The starting design is a nanobody set against RibD, a bacterial enzyme of riboflavin biosynthesis.

Target sequence: MLGVMEDMLQYREYMAQALELARKGAGWVDPNPLVGAVVVSGGEVLATGYHDRYRGPHAERMAFDYADAHGIDLTGATVIDTLEPCCHVGSQPACTDLILAHGIARVVVGSVDPNPIVAGKGLRILEEAGVEVVRDVMREECDAINRHFFHYITTGKPYIVDGRRRAGESDSEYAVRRRELYATYAAVLAGTESDVPDESFAHFNGPVQAVGADEVVIGGHRPLLLEAGALACTDPDEWLSELGKRKIDGLIVESDEAFERLSMACQKD

Starting nanobody: QVQLQESGGGLVQAGGSLRLSCAASGSTFIIYGMGWYRQAPGKQREFVAISTLTGEEYAGSVKGRFTISRDNAKNTVYLQMNSLEPEDTAVYYCNVVVKRQRYWGQGTQVTVSA

Structure prediction before any mutation:
């Protein structure tokens, strides 16, 4: 009992570090999730990684690439992962296969895949291969950094972020919070206030239907600016679906009218 | 207990090719990763390539020139090394991971002359 409690306290400490790493990807990875990984053995952090850009390496791969480049033997180590390792095979090996190939003994996980059909599949593969799996470590905190991603992949529509000034919030307090939101989410539907410098935004540069093209750079802490007028003559649900096709997984909304209309559309399912 | 037998090293001129092989014996466990590391004189051992169950990974310095492949029926991994450069000169070590233990071959010398 005491040894289990001490292990869980250490796992939470390492998961907090992995979460800090994951947040470094904010504004750069959409529509991919934020992920951080810490590899430990004998109380020592041997390698770290985080998903740093859209179509970049996964957090686990970054950590393993670092260890490989520096001759660090990960055999018997523990991987602390904010999100379940991917078991999908593409042009690169699945993260579960890399974990197995490096001789990892234990994986400690925060969040799992939000799709209940595939949730836990990667973890089961690891368990069947003899890797110890510890689940739900800081689960609430790990889920919280990816609530927009979880909403997006299950609905195909942006997660709606309340970007309105709060009652009693000073200009300076709102400016700080607003800057944080802009650094985090892919797009903003501006209110009638035009007090943010234009260079704070990305703009469409070419045909709207060019989904996945490099014409729109959603990154570098510059959300795509969308004007409130675009919503006035459009079915909100269809509009949200169109944004999702453009890989906009989170939308900051700065007006009461737009927030009310878009929140009603989200309830329709 | 796993035994690794490497072969295929040697002396080659720059621009040439070599094929290394490594056979693993003495184990009935699934071998999830088989790979190659190398160590040049006075340097740390560095990663070259690994074959997993579903794919391969390469160090940036060899990508496009080296190809790792695997014959699961023989528990053998191969490293085809093309367009060799003098900087590739090193002792090349095969390794495998079984039951959270890493096993190394004795190493095979690859020497690339200018």
């Amino acid at each position: 009992m005491l040894g289990v409690m001490e292990d869980m306290l250490q796992y939470r400490e390492y998961m907090a570090q992995a979460l800090e790493l994951a947040r470094k990807g904010a504004g750069w990875v959409d529509p991919n999730p934020l992920v951080g990984a810490v590899v430990v053995s004998g109380g020592e952090v041997l390698a770290t990684g985080y998903h740093d850009r859209y179509r970049g390496p996964h957090a686990e791969r970054m950590a393993f690439d670092y260890a490989d480049a520096h001759g660090i033997d990960l055999t018997g180590a523990t991987v602390i992962d904010t999100l379940e390792p991917c078991c999908h095979v593409g042009s690169q090996p699945a993260c579960t296969d890399l974990i197995l190939a490096h001789g990892i003994a234990r994986v400690v996980v925060g969040s799992v895949d939000p799709n209940p059909i595939v949730a836990g599949k990667g973890l089961r593969i690891l368990e069947e291969a003899g890797v110890e799996v510890v689940r739900d470590v800081m689960r609430e905190e790990c889920d919280a950094i990816n609530r927009h991603f979880f909403h997006y992949i299950t609905t195909g529509k942006p997660y709606i972020v309340d970007g309105r000034r709060r009652a009693g919030e000073s200009d300076s307090e709102y400016a700080v919070r607003r800057r944080e939101l802009y650094a985090t989410y892919a797009a903003v539907l501006a209110g009638t206030e035009s007090d943010v410098p234009d260079e704070s935004f990305a703009h469409f540069n070419g045909p709207v239907q060019a989904v996945g093209a490099d014409e729109v750079v959603i990154g570098g802490h510059r959300p795509l600016l969308l004007e409130a007028g675009a919503l006035a003559c459009t079915d909100p649900d269809e509009w949200l679906s169109e944004l999702g096709k453009r890989k906009i997984d989170g939308l900051i909304v700065e007006s009461d009218e737009a927030f009310e209309r878009l929140s009603m559309a989200c309830q329709k399912d | 207990q796993v035994q690794l037998q490497e072969s295929g090293g040697g002396l080659v001129q720059a621009g040439g090719s070599l094929r290394l092989s490594c056979a693993a014996s003495g184990s009935t466990f699934i071998i999830y990763g088989m790979g190659w590391y190398r160590q040049a004189p006075g340097k740390q051992r560095e990663f070259v390539a690994i074959s997993t169950l579903t794919g391969e990974e390469y160090a940036g310095s060899v990508k496009g020139r080296f190809t790792i492949s695997r014959d699961n029926a023989k528990n053998t991994v191969y490293l085809q090394m093309n367009s060799l450069e003098p900087e590739d000169t090193a002792v090349y070590y095969c390794n495998v991971v079984v039951k959270r233990q890493r096993y190394w071959g004795q190493g095979t010398q690859v020497t690339v002359s200018a």

Numbering runs sequentially along each chain, with no antibody scheme. The structures and all effects on binding are a model's predictions, plausible but never measured.

In CDR1, binder Tyr32 rests against target Leu100 and Ala129. In CDR2, Ile50 and Thr52 cover target Ala101, Thr54 hydrogen-bonds to target Asp97, and Glu57 forms a salt bridge with target Arg61. CDR3 reaches target Gly130 through Arg100, and target Asp73 and Thr75 through Arg102.

The first candidate combines Glu57Tyr in CDR2 with Arg100Met in CDR3, and is computed to be strongly favorable. Tyr57 gives up the salt bridge, but lies against target Arg61, Asp65, Leu98 and His102 and hydrogen-bonds to Asp65 and Asp68. A ring with a hydroxyl plausibly suits this mixed patch better than a carboxylate near acidic residues. Met100 keeps contact with target Ala105 but loses the hydrogen bond to Gly130. Neither change can take sole credit, and both enter the parent sequence, the best design so far.

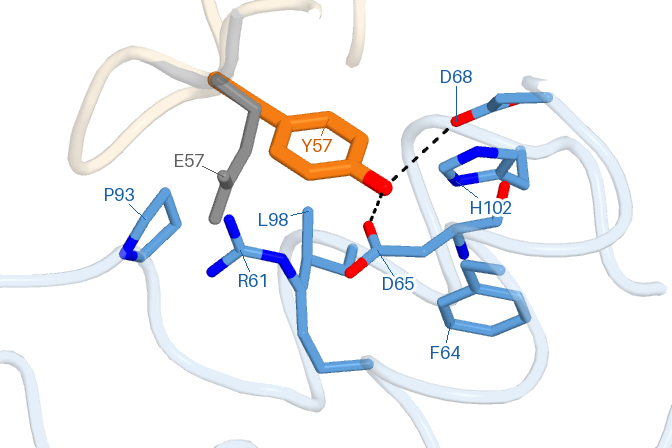
Glu57Tyr near target Arg61, Asp65, Asp68, Leu98 and His102, with the old side chain gray, the new one orange and target residues blue. Throughout, dashed lines are the polar contacts of just the one model drawn; only those that persist from model to model count as bonds in the text.

Val98Ile with Met100Arg, both in CDR3, is computed to be unfavorable. Binder position 98 makes no lasting contact either way, while Arg100 regains the Gly130 backbone hydrogen bond and meets target Ile104 and Ala105. These contacts do not explain the setback.

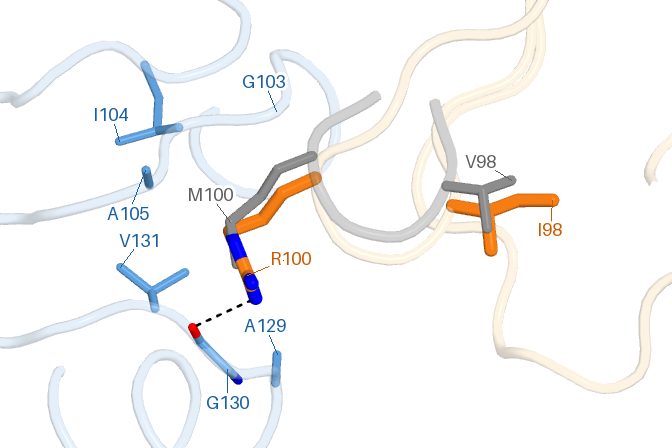
Val98Ile and Met100Arg near target Ile104, Ala105 and Gly130.

For Lys99Arg with Met100Arg, the computed effect is strongly unfavorable. Binder Lys99 had no stable contact to lose, and Met100 lay against target Ala105 and Gly130. The candidate cannot be placed reliably on the target, so the cause stays open.

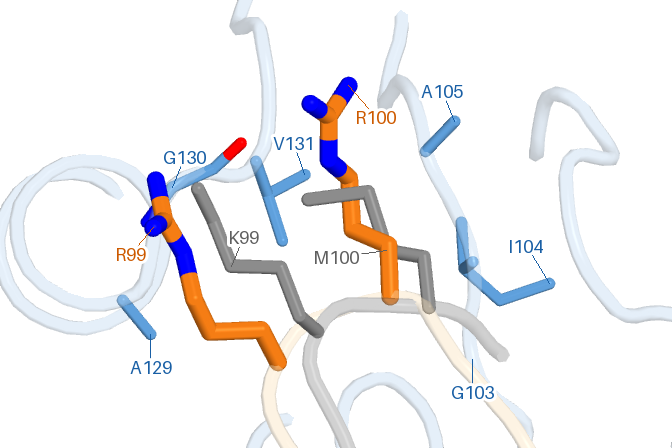
Lys99Arg and Met100Arg near target Ala105, Ala129 and Gly130.

Pairing Thr52Gly in CDR2 with Met100Arg is computed to be favorable. Thr52 only grazed target Pro93, Asp97, Leu98 and Ala101; glycine just brushes Ala101, and the nanobody shifts. Arg100 now makes a backbone-to-backbone hydrogen bond with target Ala129. In the framework, Tyr37 settles against target Asp73 and Thr75, and Arg45 forms a salt bridge with Asp73. Meanwhile Thr54 leaves target Val89, and Tyr57 leaves Arg61 and Asp65. Removing the threonine side chain may permit this reseating, though that change is not tested alone. Both changes pass into the parent sequence.

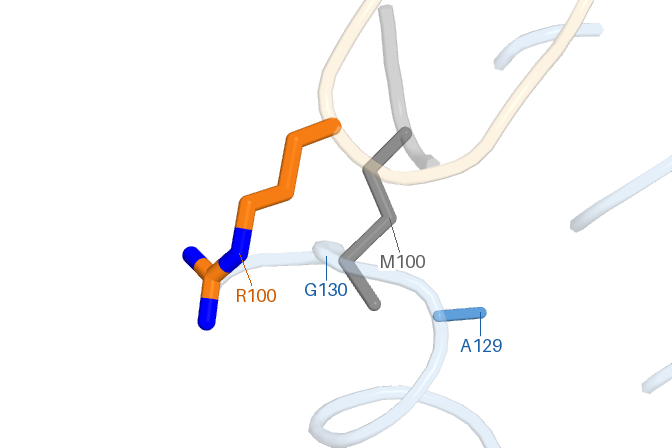
Met100Arg near target Ala129 and Gly130, with the old binder overlaid on the new pose.

Next come Phe29Gly in CDR1 and Tyr57Arg, together computed to be highly unfavorable. No dependable pose emerges. Binder Phe29 had no consistent contact but may support its loop, and arginine could be a poor substitute for the ring against target Leu98 and His102.

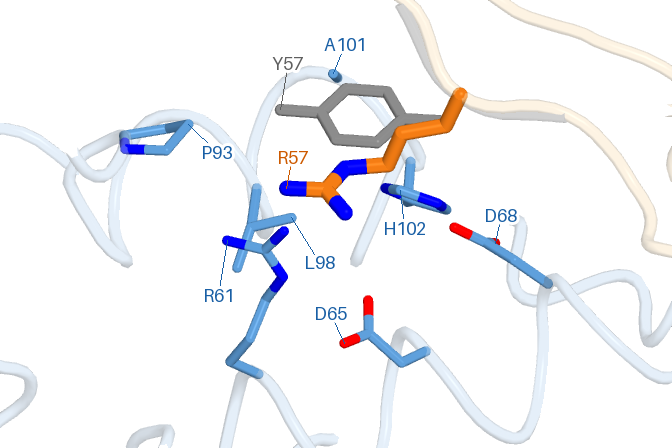
Tyr57Arg overlaid on the earlier pose, near target Arg61, Asp68, Leu98 and His102.

Tyr32His with Leu53Met in CDR2 is computed to be markedly unfavorable. His32 still meets target Leu100 and Ala129, while Met53 loses the leucine's light touch on target Asp97. Binder Arg100 gains a hydrogen bond to the Gly130 backbone, but Lys99 comes off target Ala129 and Arg102 off Gly103. The smaller, more polar ring may fit this nonpolar patch less well, although either change could be responsible.

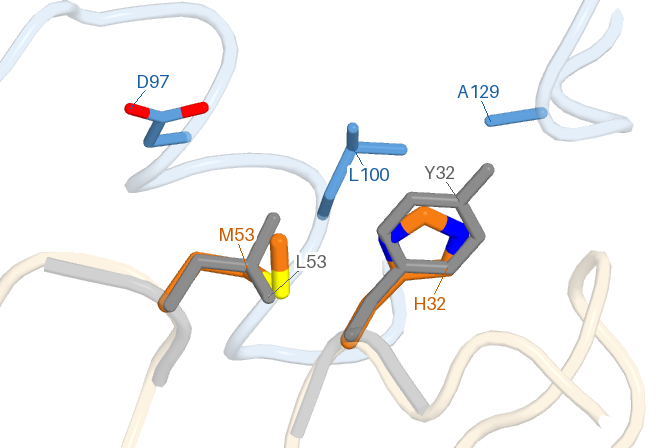
Tyr32His and Leu53Met near target Asp97, Leu100 and Ala129.

Tyr32Gln with Tyr57Met gives a strongly unfavorable computed result, and the placement becomes uncertain. Flexible chains replace the ring on target Leu100 and Ala129 and the ring on Leu98 and His102, which may cost the binder broad, rigid contact surfaces.

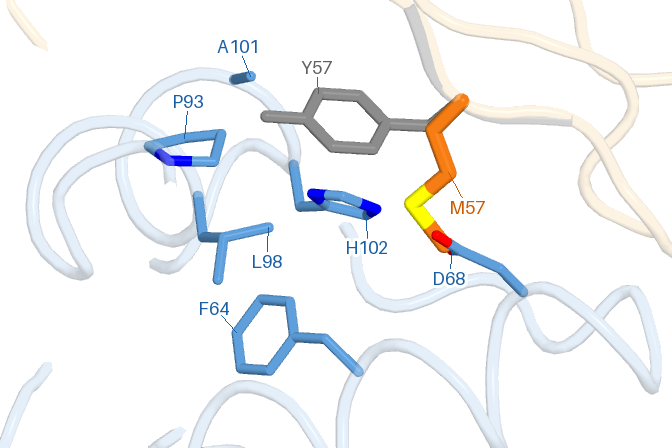
Tyr57Met overlaid on the earlier pose, near target Leu98 and His102.

On its own, Thr54Lys is computed to be very unfavorable. Threonine hydrogen-bonded to target Asp97, and lysine yields no reliable pose despite its complementary charge. The site probably wants a short hydrogen-bond donor.

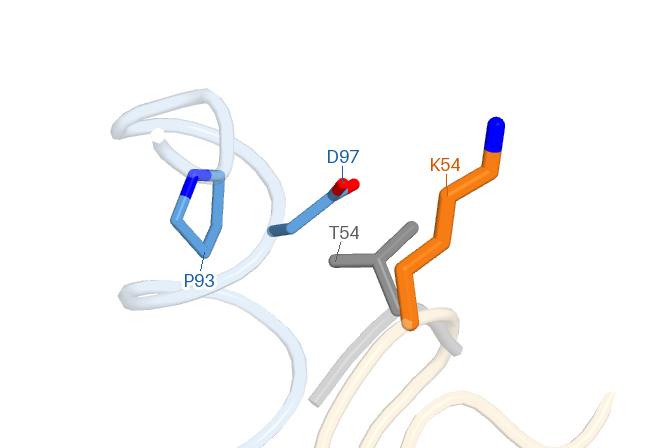
Thr54Lys overlaid on the earlier pose, near target Pro93 and Asp97.

Val97Leu in CDR3 is computed to be sharply unfavorable. Binder Val97 sat against target Gly103, and with leucine the model finds no convincing arrangement. Packing against a glycine brings a side chain close to the backbone, perhaps leaving no room for a longer one.

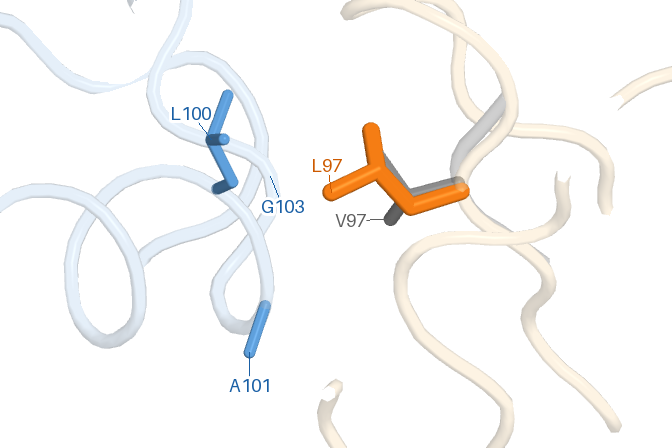
Val97Leu overlaid on the earlier pose, near target Leu100, Ala101 and Gly103.

The computed outcome of Tyr32His with Tyr58Ser in CDR2 is strongly unfavorable. The ring on target Leu100 and Ala129 shrinks, the one skimming target Asp68 disappears, and the pose is left in doubt. Their shares of the damage cannot be separated.

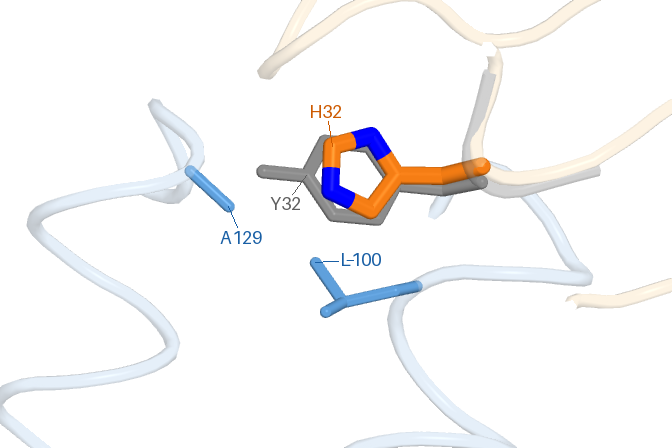
Tyr32His overlaid on the earlier pose, near target Leu100 and Ala129.

Gly33Trp in CDR1 is computed to be highly unfavorable. The glycine just reached target Ala101, and the tryptophan candidate has no trustworthy placement. So large a ring likely crowds the target helix.

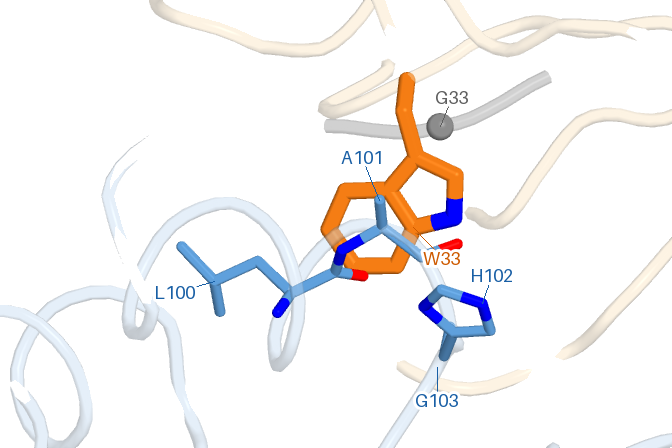
Gly33Trp near target Leu100, Ala101, His102 and Gly103.

For Leu53Thr, the computed effect is strongly unfavorable, again without a reliable pose. The leucine's faint contact with target Asp97 hardly accounts for that; it may instead help shape CDR2.

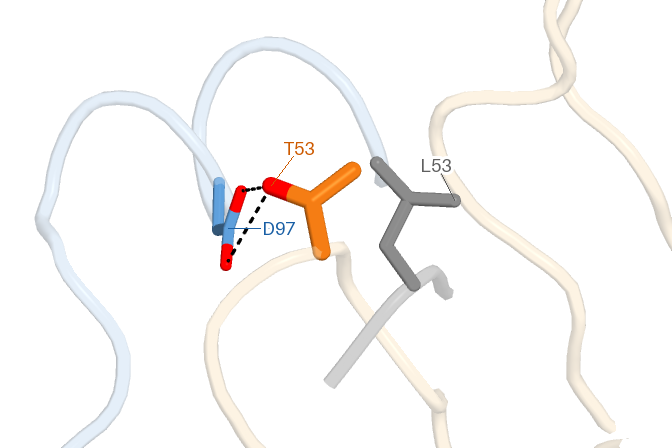
Leu53Thr near target Asp97.

Val98Ile, this time alone, is computed to be favorable and joins the parent sequence. Neither side chain holds a contact with the target, and binder Arg102 even loses its hydrogen bond to the backbone of target Gly103, so the contacts do not explain the gain. The earlier setback with this change came before Gly52 and the shift in pose, so context may matter.

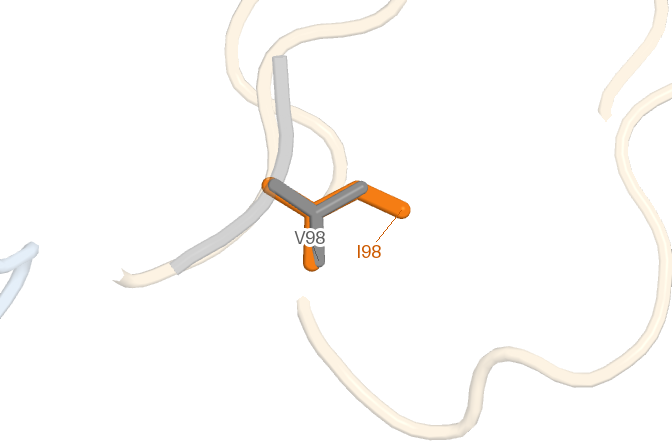
Val98Ile, with no target residue close enough to be drawn.

Tyr32Asp with Leu53Tyr is computed to be very unfavorable, and no clear pose survives. A charge replaces the ring on nonpolar target Leu100 and Ala129, and a bulkier residue replaces the leucine beside Asp97. Either could disturb the fit.

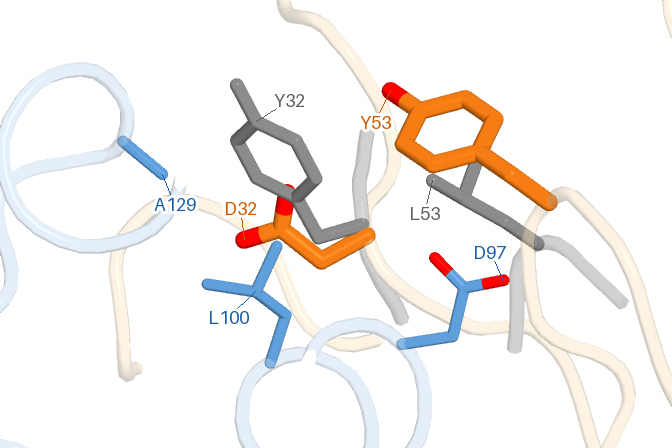
Tyr32Asp and Leu53Tyr near target Asp97, Leu100 and Ala129.

The best design overall carries Thr52Gly, Glu57Tyr and Val98Ile, with the original Arg100 restored. It is computed to be far more favorable than the start, and its interface is modelled with confidence.

Final nanobody: QVQLQESGGGLVQAGGSLRLSCAASGSTFIIYGMGWYRQAPGKQREFVAISGLTGEYYAGSVKGRFTISRDNAKNTVYLQMNSLEPEDTAVYYCNVVIKRQRYWGQGTQVTVSA

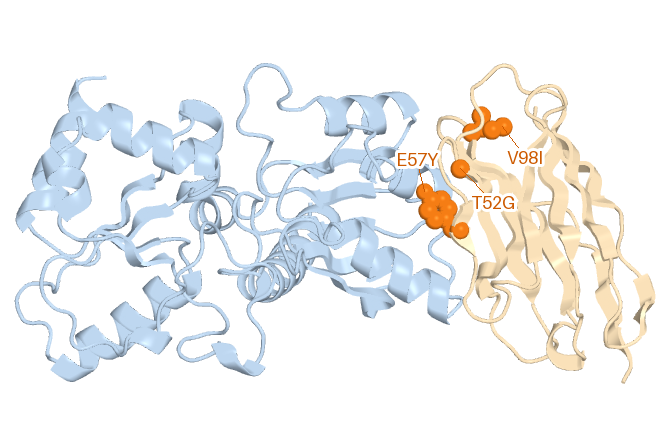
The whole final complex, with the target pale blue, the binder pale orange and side chains that differ from the start as orange spheres.

For this target, the predictions favor close, largely nonpolar contact along the helix from Asp97 to His102. Binder Tyr32 covers target Leu100 and Ala129, Tyr57 covers Leu98 and His102, and Ile50 meets Ala101 and His102. Small residues suit the spots nearby: glycine at binder positions 33 and 52, valine at 97 against target Gly103, and threonine at 54 bonding to Asp97.

The framework contributes too, with Arg45 pairing with target Asp73, Tyr37 and Trp104 against Thr75, and Phe47 and Gly60 making backbone bonds along the stretch from target Asp68 to Gly71. In CDR3, Lys99 and Arg100 meet target Ala129, and isoleucine is preferred at binder position 98 in this pose.

The predictions argue against added bulk at binder positions 33, 54 and 97, and against replacing Leu53. They also favor keeping Tyr32 and Tyr57, although those residues were only ever replaced alongside other changes.